# Mutations in a minibinder against ribonuclease VapC

The target is the bacterial ribonuclease VapC.

Target sequence: MIVADASVVVDLLLGPGSEAGDTLAALLAHREVVCAPHLVDAEVGQALRRLAAMGDLSGTGATQMVRDLADVPILRYPHAGLLQRAFEFRANLSVYDGLYLALAEALEAPLLTGDAALSGVPGAKATVEVLATSS

Starting binder, 73 residues: MSEEELIIEEMYKEAKEVAIEAFIEEFKEIVKEGEEKGDMEEAAKEAEQAYEELLKLIELLKRIYKVKEERDQ

The predicted pose of the binder on its target:
């Protein structure tokens, strides 16, 4: 069981060639349970929209990756039960990022992220694995 | 015949093989648990769901790796 943030999920959808995306693909192939807050869907959609607007991804490619996201076997969690803990990280993280860390703590599972800012957060009790991303 | 395309195809084949092997182990555990609990009807439902999830995962991996369909040769 692992928690993945949007940076890792986006790299999965972009295809092979990054540490983050390739690690998640291998975990999915091993039938590892991948978890995230529901927020992950909006963050991935926003990232794909930005990539398409900058010309790094075709509009057709971005649309297909939005569809592929629905097929990625992610166990999604509501935010309300995580919010109080996520807010305790507010000195170091946005509440959005804190939701991932709070979920990883609640599940006693490692958090996989491309963002080094999520590692070493004071008072955090989750293992954080920082992976290189293509973006 | 690019080297990158060959590497990507091999990554897909390895991921597919790993997914199949993980399903076989999961299938064995489902059957064993069904025998121990005396509930083989529930075990059959779980095995069918696991197989359908495997097929969906393989199709997703094929799309992610952008693997071309096998040709008609």
């Amino acid at each position: 069981m692992i928690v993945a943030d949007a940076s890792v999920v986006v790299d999965l959808l972009l295809g092979p060639g990054s540490e983050a995306g390739d690690t998640l693909a291998a975990l999915l192939a091993h039938r590892e349970v991948v978890c995230a807050p529901h927020l992950v869907d909006a963050e991935v959609g926003q990232a794909l929209r930005r990539l398409a607007a900058m010309g790094d991804l075709s509009g057709t490619g971005a649309t297909q990756m939005v569809r592929d996201l629905a097929d990625v076997p992610i166990l999604r969690y509501p935010h309300a039960g995580l919010l109080q803990r996520a807010f305790e990280f507010r000195a170091n993280l946005s509440v959005y990022d804190g939701l991932y860390l709070a979920l990883a703590e609640a599940l006693e599972a490692p958090l996989l992220t491309g963002d080094a800012a999520l590692s070493g957060v004071p008072g955090a009790k989750a293992t954080v694995e920082v992976l290189a991303t293509s973006s | 015949m690019s080297e990158e395309e060959l590497i990507i195809e091999e990554m897909y084949k390895e991921a597919k093989e790993v997914a199949i092997e993980a399903f076989i182990e999961e299938f064995k555990e489902i059957v064993k648990e069904g025998e121990e609990k005396g509930d083989m009807e529930e075990a059959a439902k779980e095995a069918e769901q696991a197989y359908e999830e495997l097929l969906k995962l393989i199709e997703l991996l094929k799309r992610i790796y952008k693997v071309k369909e096998e040709r008609d040769q």

All structures and binding outcomes here are computed predictions, and none has been measured.

Candidate 1. If M1L, A19S and V67R are introduced into the binder, binding is predicted to improve. On helix 2, V67 has no lasting contact, whereas R67 forms a salt bridge with target D68, hydrogen-bonds to the target's L13 backbone and lies against its L14 and M65. On helix 1, S19 adds a hydrogen bond to the backbone of target A29, while position 1 stays out of contact. A long, positive side chain reaching an acidic partner plausibly helps, though no mutation is tested alone. This candidate becomes the incumbent, the best design so far and the base for further mutations.

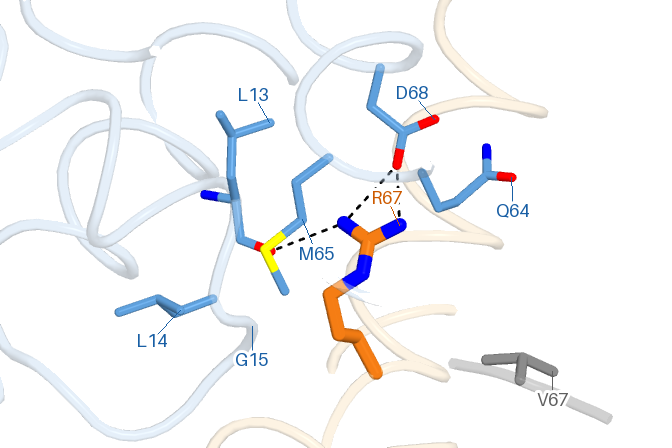
V67R near target L13, L14, M65 and D68, with the old binder laid onto the new pose, the old side chain gray, the new one orange and target residues blue. Here and below, any dashes link polar atoms that lie close in one sampled model; the description keeps to bonds found in a majority of the models.

Candidate 2. Were the binder to take on V18A and R63Y, the predicted result would be a large loss of binding. The complex cannot be modelled with confidence, so only the old contacts offer clues. V18 rests on target A29 and H30, and R63 forms salt bridges with target D68 and D71. Alanine offers less surface and tyrosine no positive charge, so either could be responsible. The incumbent stays.

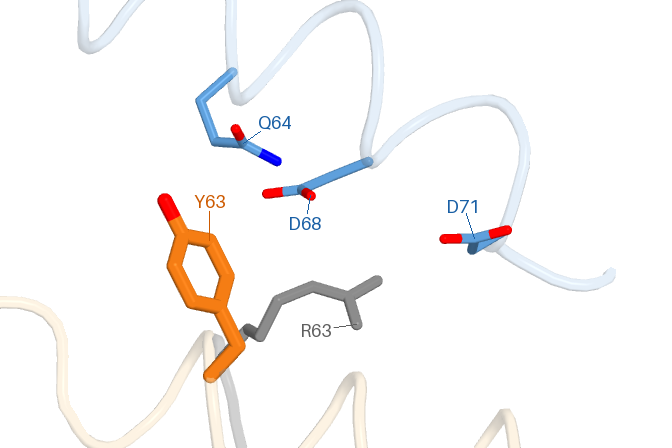
R63Y with target Q64, D68 and D71.

Candidate 3. As far as predicted binding goes, A15K is detrimental. A15, on helix 1, only grazes target A29, and the lysine finds no stable partner. The binder shifts, picking up contacts along helix 2 but losing those of V18 with target H30, S19 with the target's A29 backbone and I64 with target L12. A long, charged side chain appears hard to accommodate here, and it is not kept.

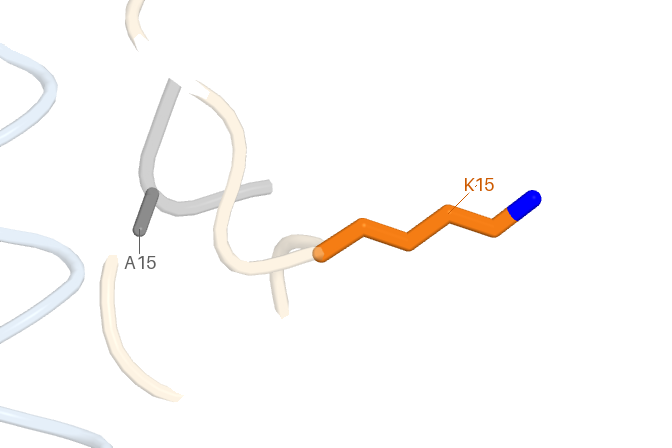
A15K, with the old binder laid onto the new pose and no target residue near enough to draw.

Candidate 4. If A22E is introduced, binding is expected to improve. In the incumbent, A22 on helix 1 touches target R31, and the glutamate lies against both H30 and R31. Elsewhere, binder I64 gains target L13 and binder R71 hydrogen-bonds to the target's L14 backbone, while R67 keeps only its salt bridge. An acid beside an arginine is chemically reasonable, but no salt bridge appears at E22, so the source of the gain is uncertain. This is the new incumbent.

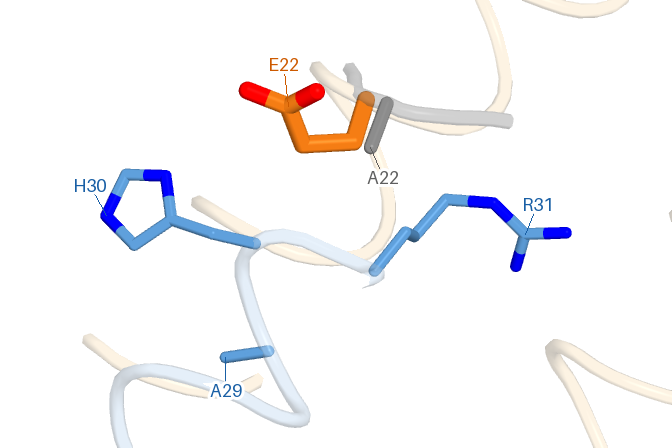
A22E with target A29, H30 and R31.

Candidate 5. Were the binder to acquire E22A and I64V, modelled binding would fall sharply. The alanine keeps the contacts with target H30 and R31. On helix 2, however, I64 sits against target L12 and L13, and the valine, one carbon smaller, only brushes L12, G15 and P16. Binder K68 also loses target G15. Thinner hydrophobic packing is a likely cause, although the mutations are not separated. Neither is carried forward.

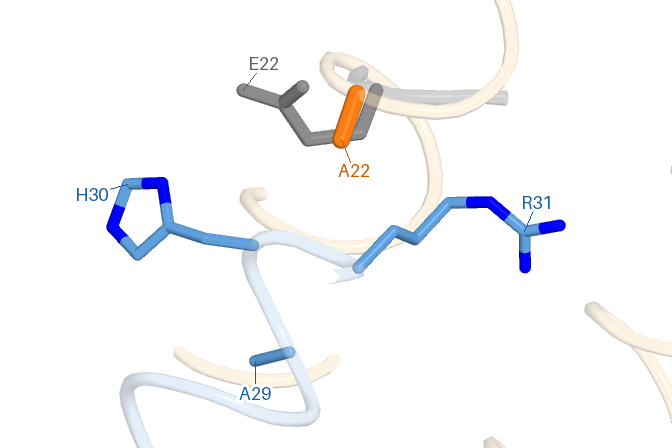
E22A with target A29, H30 and R31.

Candidate 6. For predicted binding, the combination of E3R, L60F and I64V is strongly detrimental. Position 3 contacts the target neither before nor after. L60, on helix 2, fits against target D68, D71 and V72; the phenylalanine leaves D68 and reaches target L12 and L13, while V64 holds only L12. The pose shifts, and binder M11 and K68 both lose target P16. A larger residue at 60 does not seem to compensate for a smaller one at 64, and the incumbent stands.

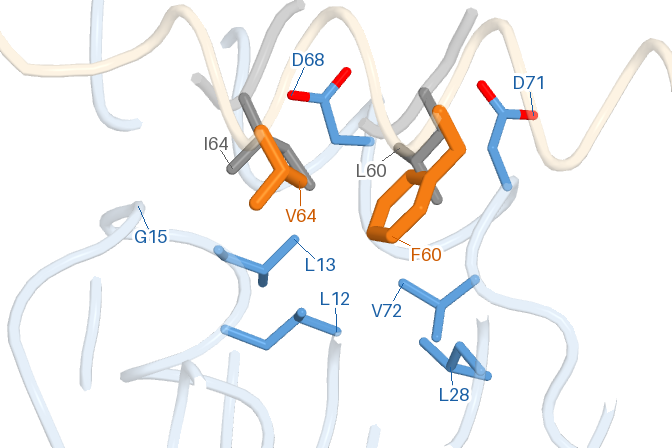
L60F and I64V with target L12, L13, D68, D71 and V72.

Candidate 7. If E22A, A44R and R67V are introduced, binding is predicted to weaken greatly. A22 still meets target H30 and R31, and position 44 remains out of contact. Valine at 67 cannot form the salt bridge with target D68, and its neighbours let go too: binder I64 of target L13, and binder K68 of target G15 and P16. Losing the arginine is the most plausible explanation, though it is not isolated. The candidate is dropped.

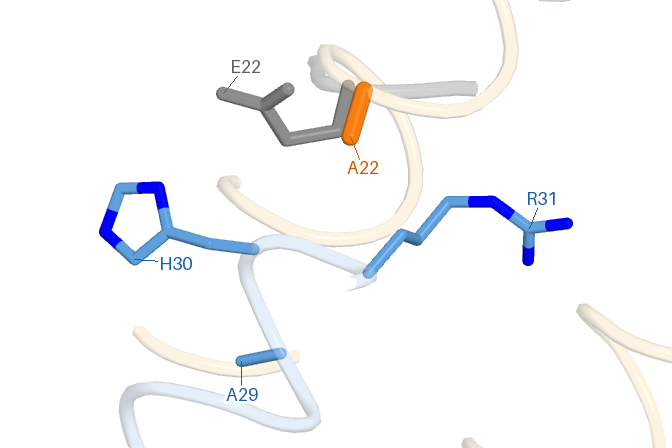
E22A beside target A29, H30 and R31.

Candidate 8. Were the binder to take on L60F alone, the result would be a large predicted loss of binding. The ring again trades target D68 for L12 and L13 while keeping D71 and V72. Binder M11 loses target P16, although R67 regains target L13, L14 and M65. This mutation therefore suffices for the loss despite the added contacts, perhaps because a rigid ring fits the site less well than leucine. L60 is retained.

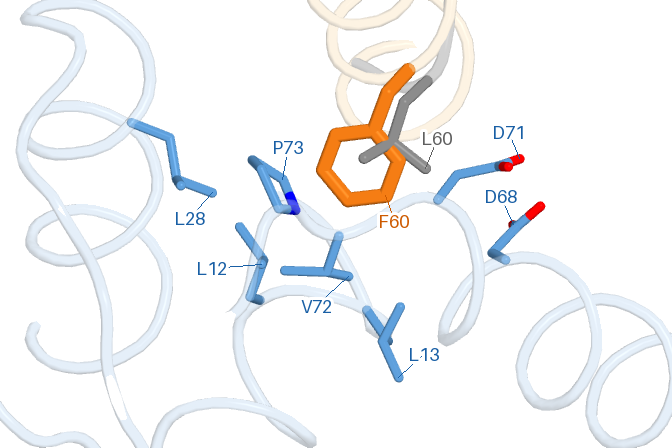
L60F with target L12, L13, D68, D71 and V72.

Candidate 9. As far as modelled binding goes, L60F with I64V is highly detrimental. F60 reaches target L12 and L13 as before, V64 keeps only L12, and binder K68 comes away from target G15 and P16. Shortening the neighbouring side chain does not rescue the phenylalanine, and the loss seen in candidate 6 does not require E3R. The incumbent is unchanged.

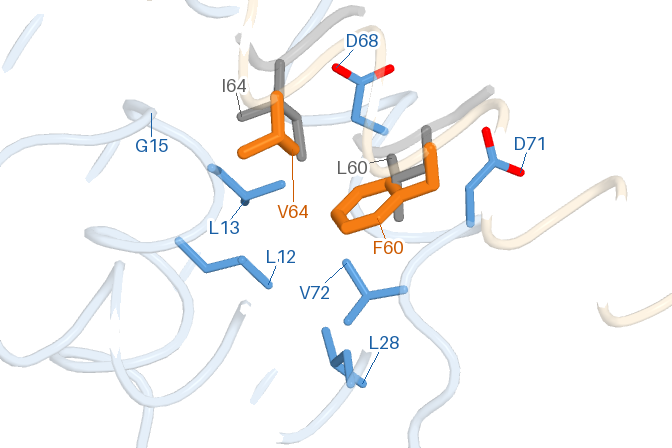
L60F and I64V beside target L12, L13, D68, D71 and V72.

Candidate 10. If M11N, S19Y and K56Y are introduced, binding is expected to weaken severely. No reliable pose emerges. In the incumbent, M11 lies on target P16, while S19 and K56 make only glancing contact with target A29 and D71, respectively. Asparagine removes a nonpolar partner for the proline, and the tyrosines may crowd the interface, but these effects cannot be told apart. None of the mutations is kept.

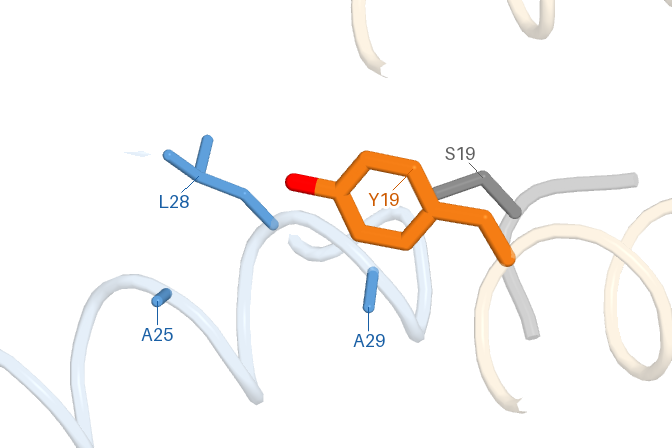
S19Y with target A25, L28 and A29.

Candidate 11. Were the binder to carry E22K, E26I and L60N, predicted binding would drop steeply. Again the binder cannot be placed with confidence. E22K puts a positive charge near target R31, E26I removes a salt bridge to that same arginine, and L60N replaces the leucine against target V72 with a polar side chain. Any of these could contribute, and the incumbent remains.

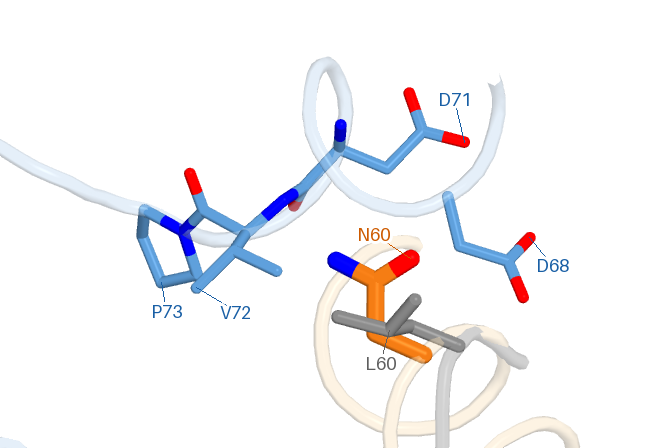
L60N near target D68, D71, V72 and P73, with the variant laid onto the earlier design's pose.

Candidate 12. In terms of predicted binding, K13E with L60F is strongly detrimental. Binder position 13 has no lasting contact with either charge. F60 makes its familiar exchange of target D68 for L12 and L13, while binder M11 loses target P16 and binder K68 loses target G15. Since L60F alone gives a large loss, the charge reversal is not needed to explain this one. Both are discarded.

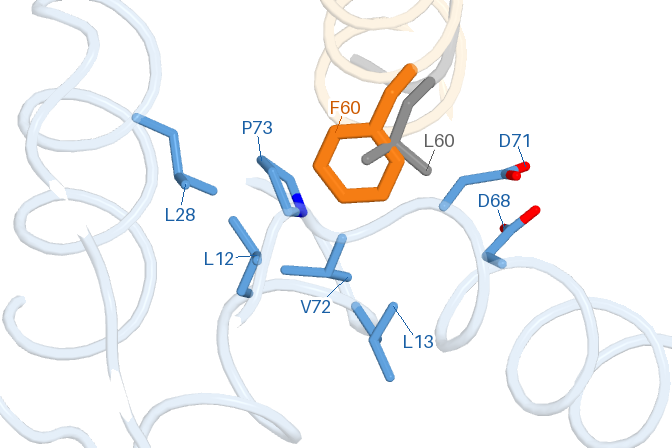
L60F beside target L12, L13, D68, D71 and V72.

Candidate 13. If V18Q and Y65F are introduced, binding is predicted to weaken greatly. Q18 still touches target A29 and H30, and F65, on helix 2, still rests on target P16. Other contacts slip, including binder M11 with target P16 and binder I64 with target L13. A polar amide may suit position 18 less than valine does, or the tyrosine hydroxyl may matter, but the contacts do not settle it. The incumbent holds.

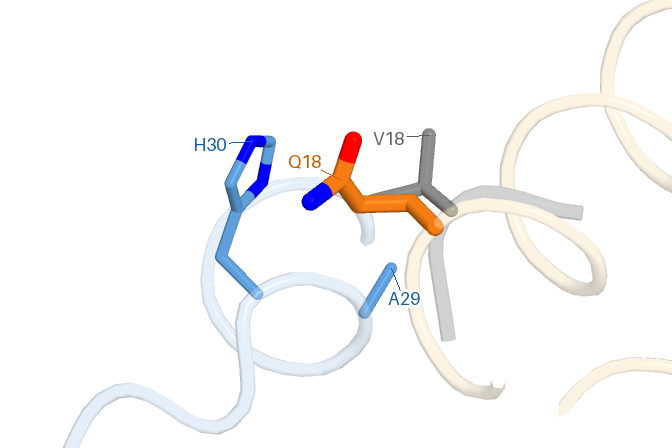
V18Q with target A29 and H30.

Candidate 14. Were the binder to adopt A15I and R71Y, the modelled result would be a loss of binding. I15 gains packing against target A25 and A29. Near the end of helix 2, Y71 keeps the arginine's contact with target L57 but lacks its hydrogen bond to the target's L14 backbone, and binder I64 loses target L13. The missing bond may outweigh the new packing, or position 15 may prefer a small residue, as candidate 3 suggests. Neither mutation is retained.

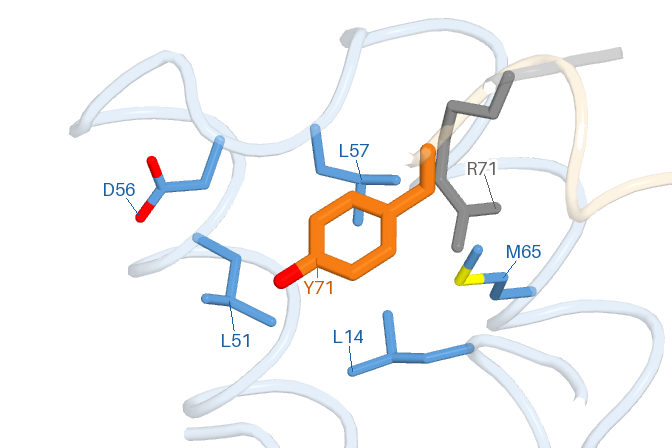
R71Y with target L14, L57 and M65.

Candidate 15. As far as predicted binding goes, E3R is about neutral. Neither side chain, near the start of helix 1, makes a lasting contact with the target. Charge at this position seems to matter little, and the incumbent keeps E3.

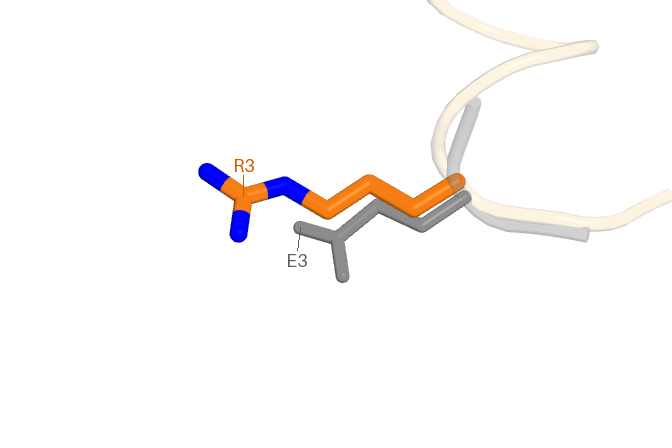
E3R, with no target residue near enough to draw.

Candidate 16. If K56N, L57F and K68L are introduced, binding is expected to weaken sharply. All three lie on helix 2. F57 extends the leucine's contact with target L28 to A29 and P73, but N56 loses a faint contact with target D71, and L68 gives up the lysine's hold on target G15 and P16. Lost support for that loop, a poorly fitting ring or the removal of two positive charges could each be the cause. The incumbent stays.

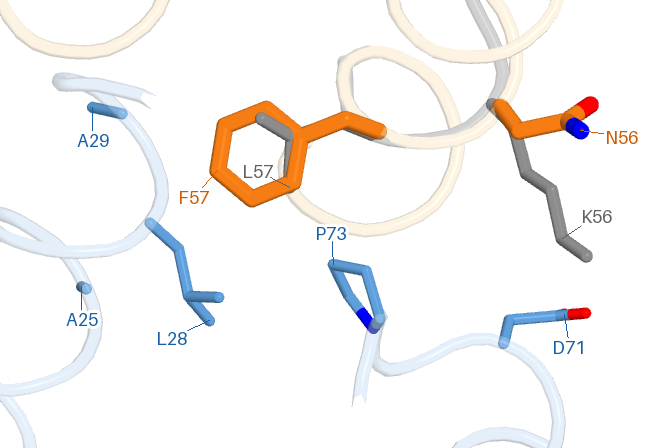
L57F and K56N with target L28, A29, D71 and P73.

Candidate 17. Were the binder to take on S19M, predicted binding would decline. Methionine lies against target A29 more fully than serine does, yet binder M11 loses target P16 and binder I64 loses target L13. Added bulk here may disturb packing elsewhere, a reading also consistent with the tyrosine in candidate 10. S19 is kept.

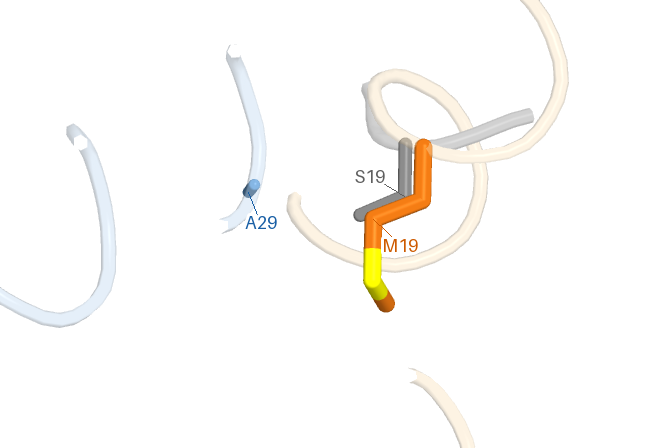
S19M with target A29.

Candidate 18. For predicted binding, Y12F with E22A is beneficial. Binder position 12, on helix 1, has no lasting target contact before or after, and A22 keeps target H30 and R31. The only addition is binder R67 against target M65, which also occurs in weaker candidates, so the contacts do not explain the gain. The result does suggest that glutamate is dispensable at 22 and that the companion mutations drove the losses in candidates 5 and 7. This candidate becomes the incumbent.

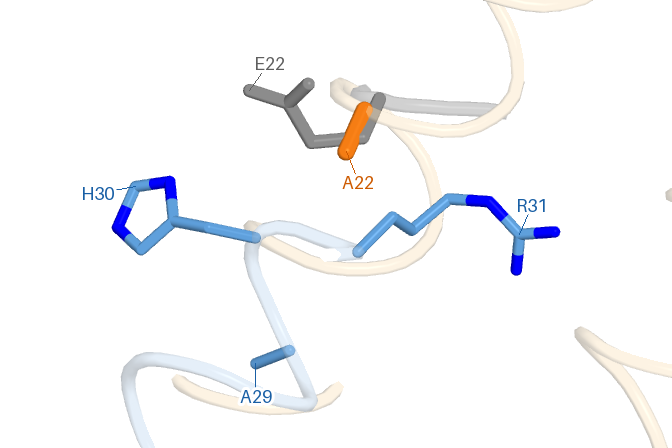
E22A near target A29, H30 and R31.

Candidate 18 is the best design overall, with a confidently modelled interface and far better predicted binding than the start. It carries M1L, Y12F, A19S and V67R, and position 22 is back to alanine.

Final binder: LSEEELIIEEMFKEAKEVSIEAFIEEFKEIVKEGEEKGDMEEAAKEAEQAYEELLKLIELLKRIYKRKEERDQ

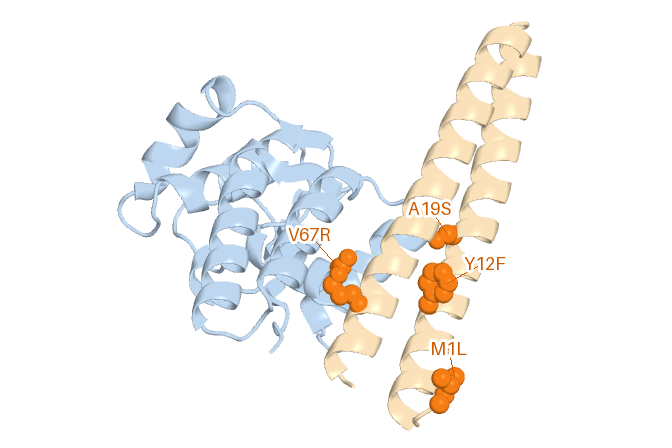
The whole final complex, with the target pale blue, the binder pale orange and side chains that differ from the start as orange spheres.

Against this target, the predictions favor aliphatic side chains of closely matched size at the centre of the interface: binder L60 against target V72, I64 against target L12 and L13, L57 against target L28 and P73, and V18 against target A29 and H30. Binder I8, M11, Y65 and K68 supply nonpolar surface for target P16. Complementary charges surround this packing, with binder R63 facing target D68 and D71, R67 facing target D68, and E26 and E53 facing target R31. Binder R71 adds a hydrogen bond to the target's L14 backbone. Most of these preferences are inferred from combined mutations or from contacts left untested.

The predictions also favor small residues at binder positions 15 and 19, and accept alanine or glutamate at 22. The clearest things to avoid are phenylalanine at 60, lysine at 15 and methionine at 19, each of which weakens predicted binding on its own. Shortening I64 or removing the arginines at 63, 67 or 71 also looks unfavorable, though on less direct evidence.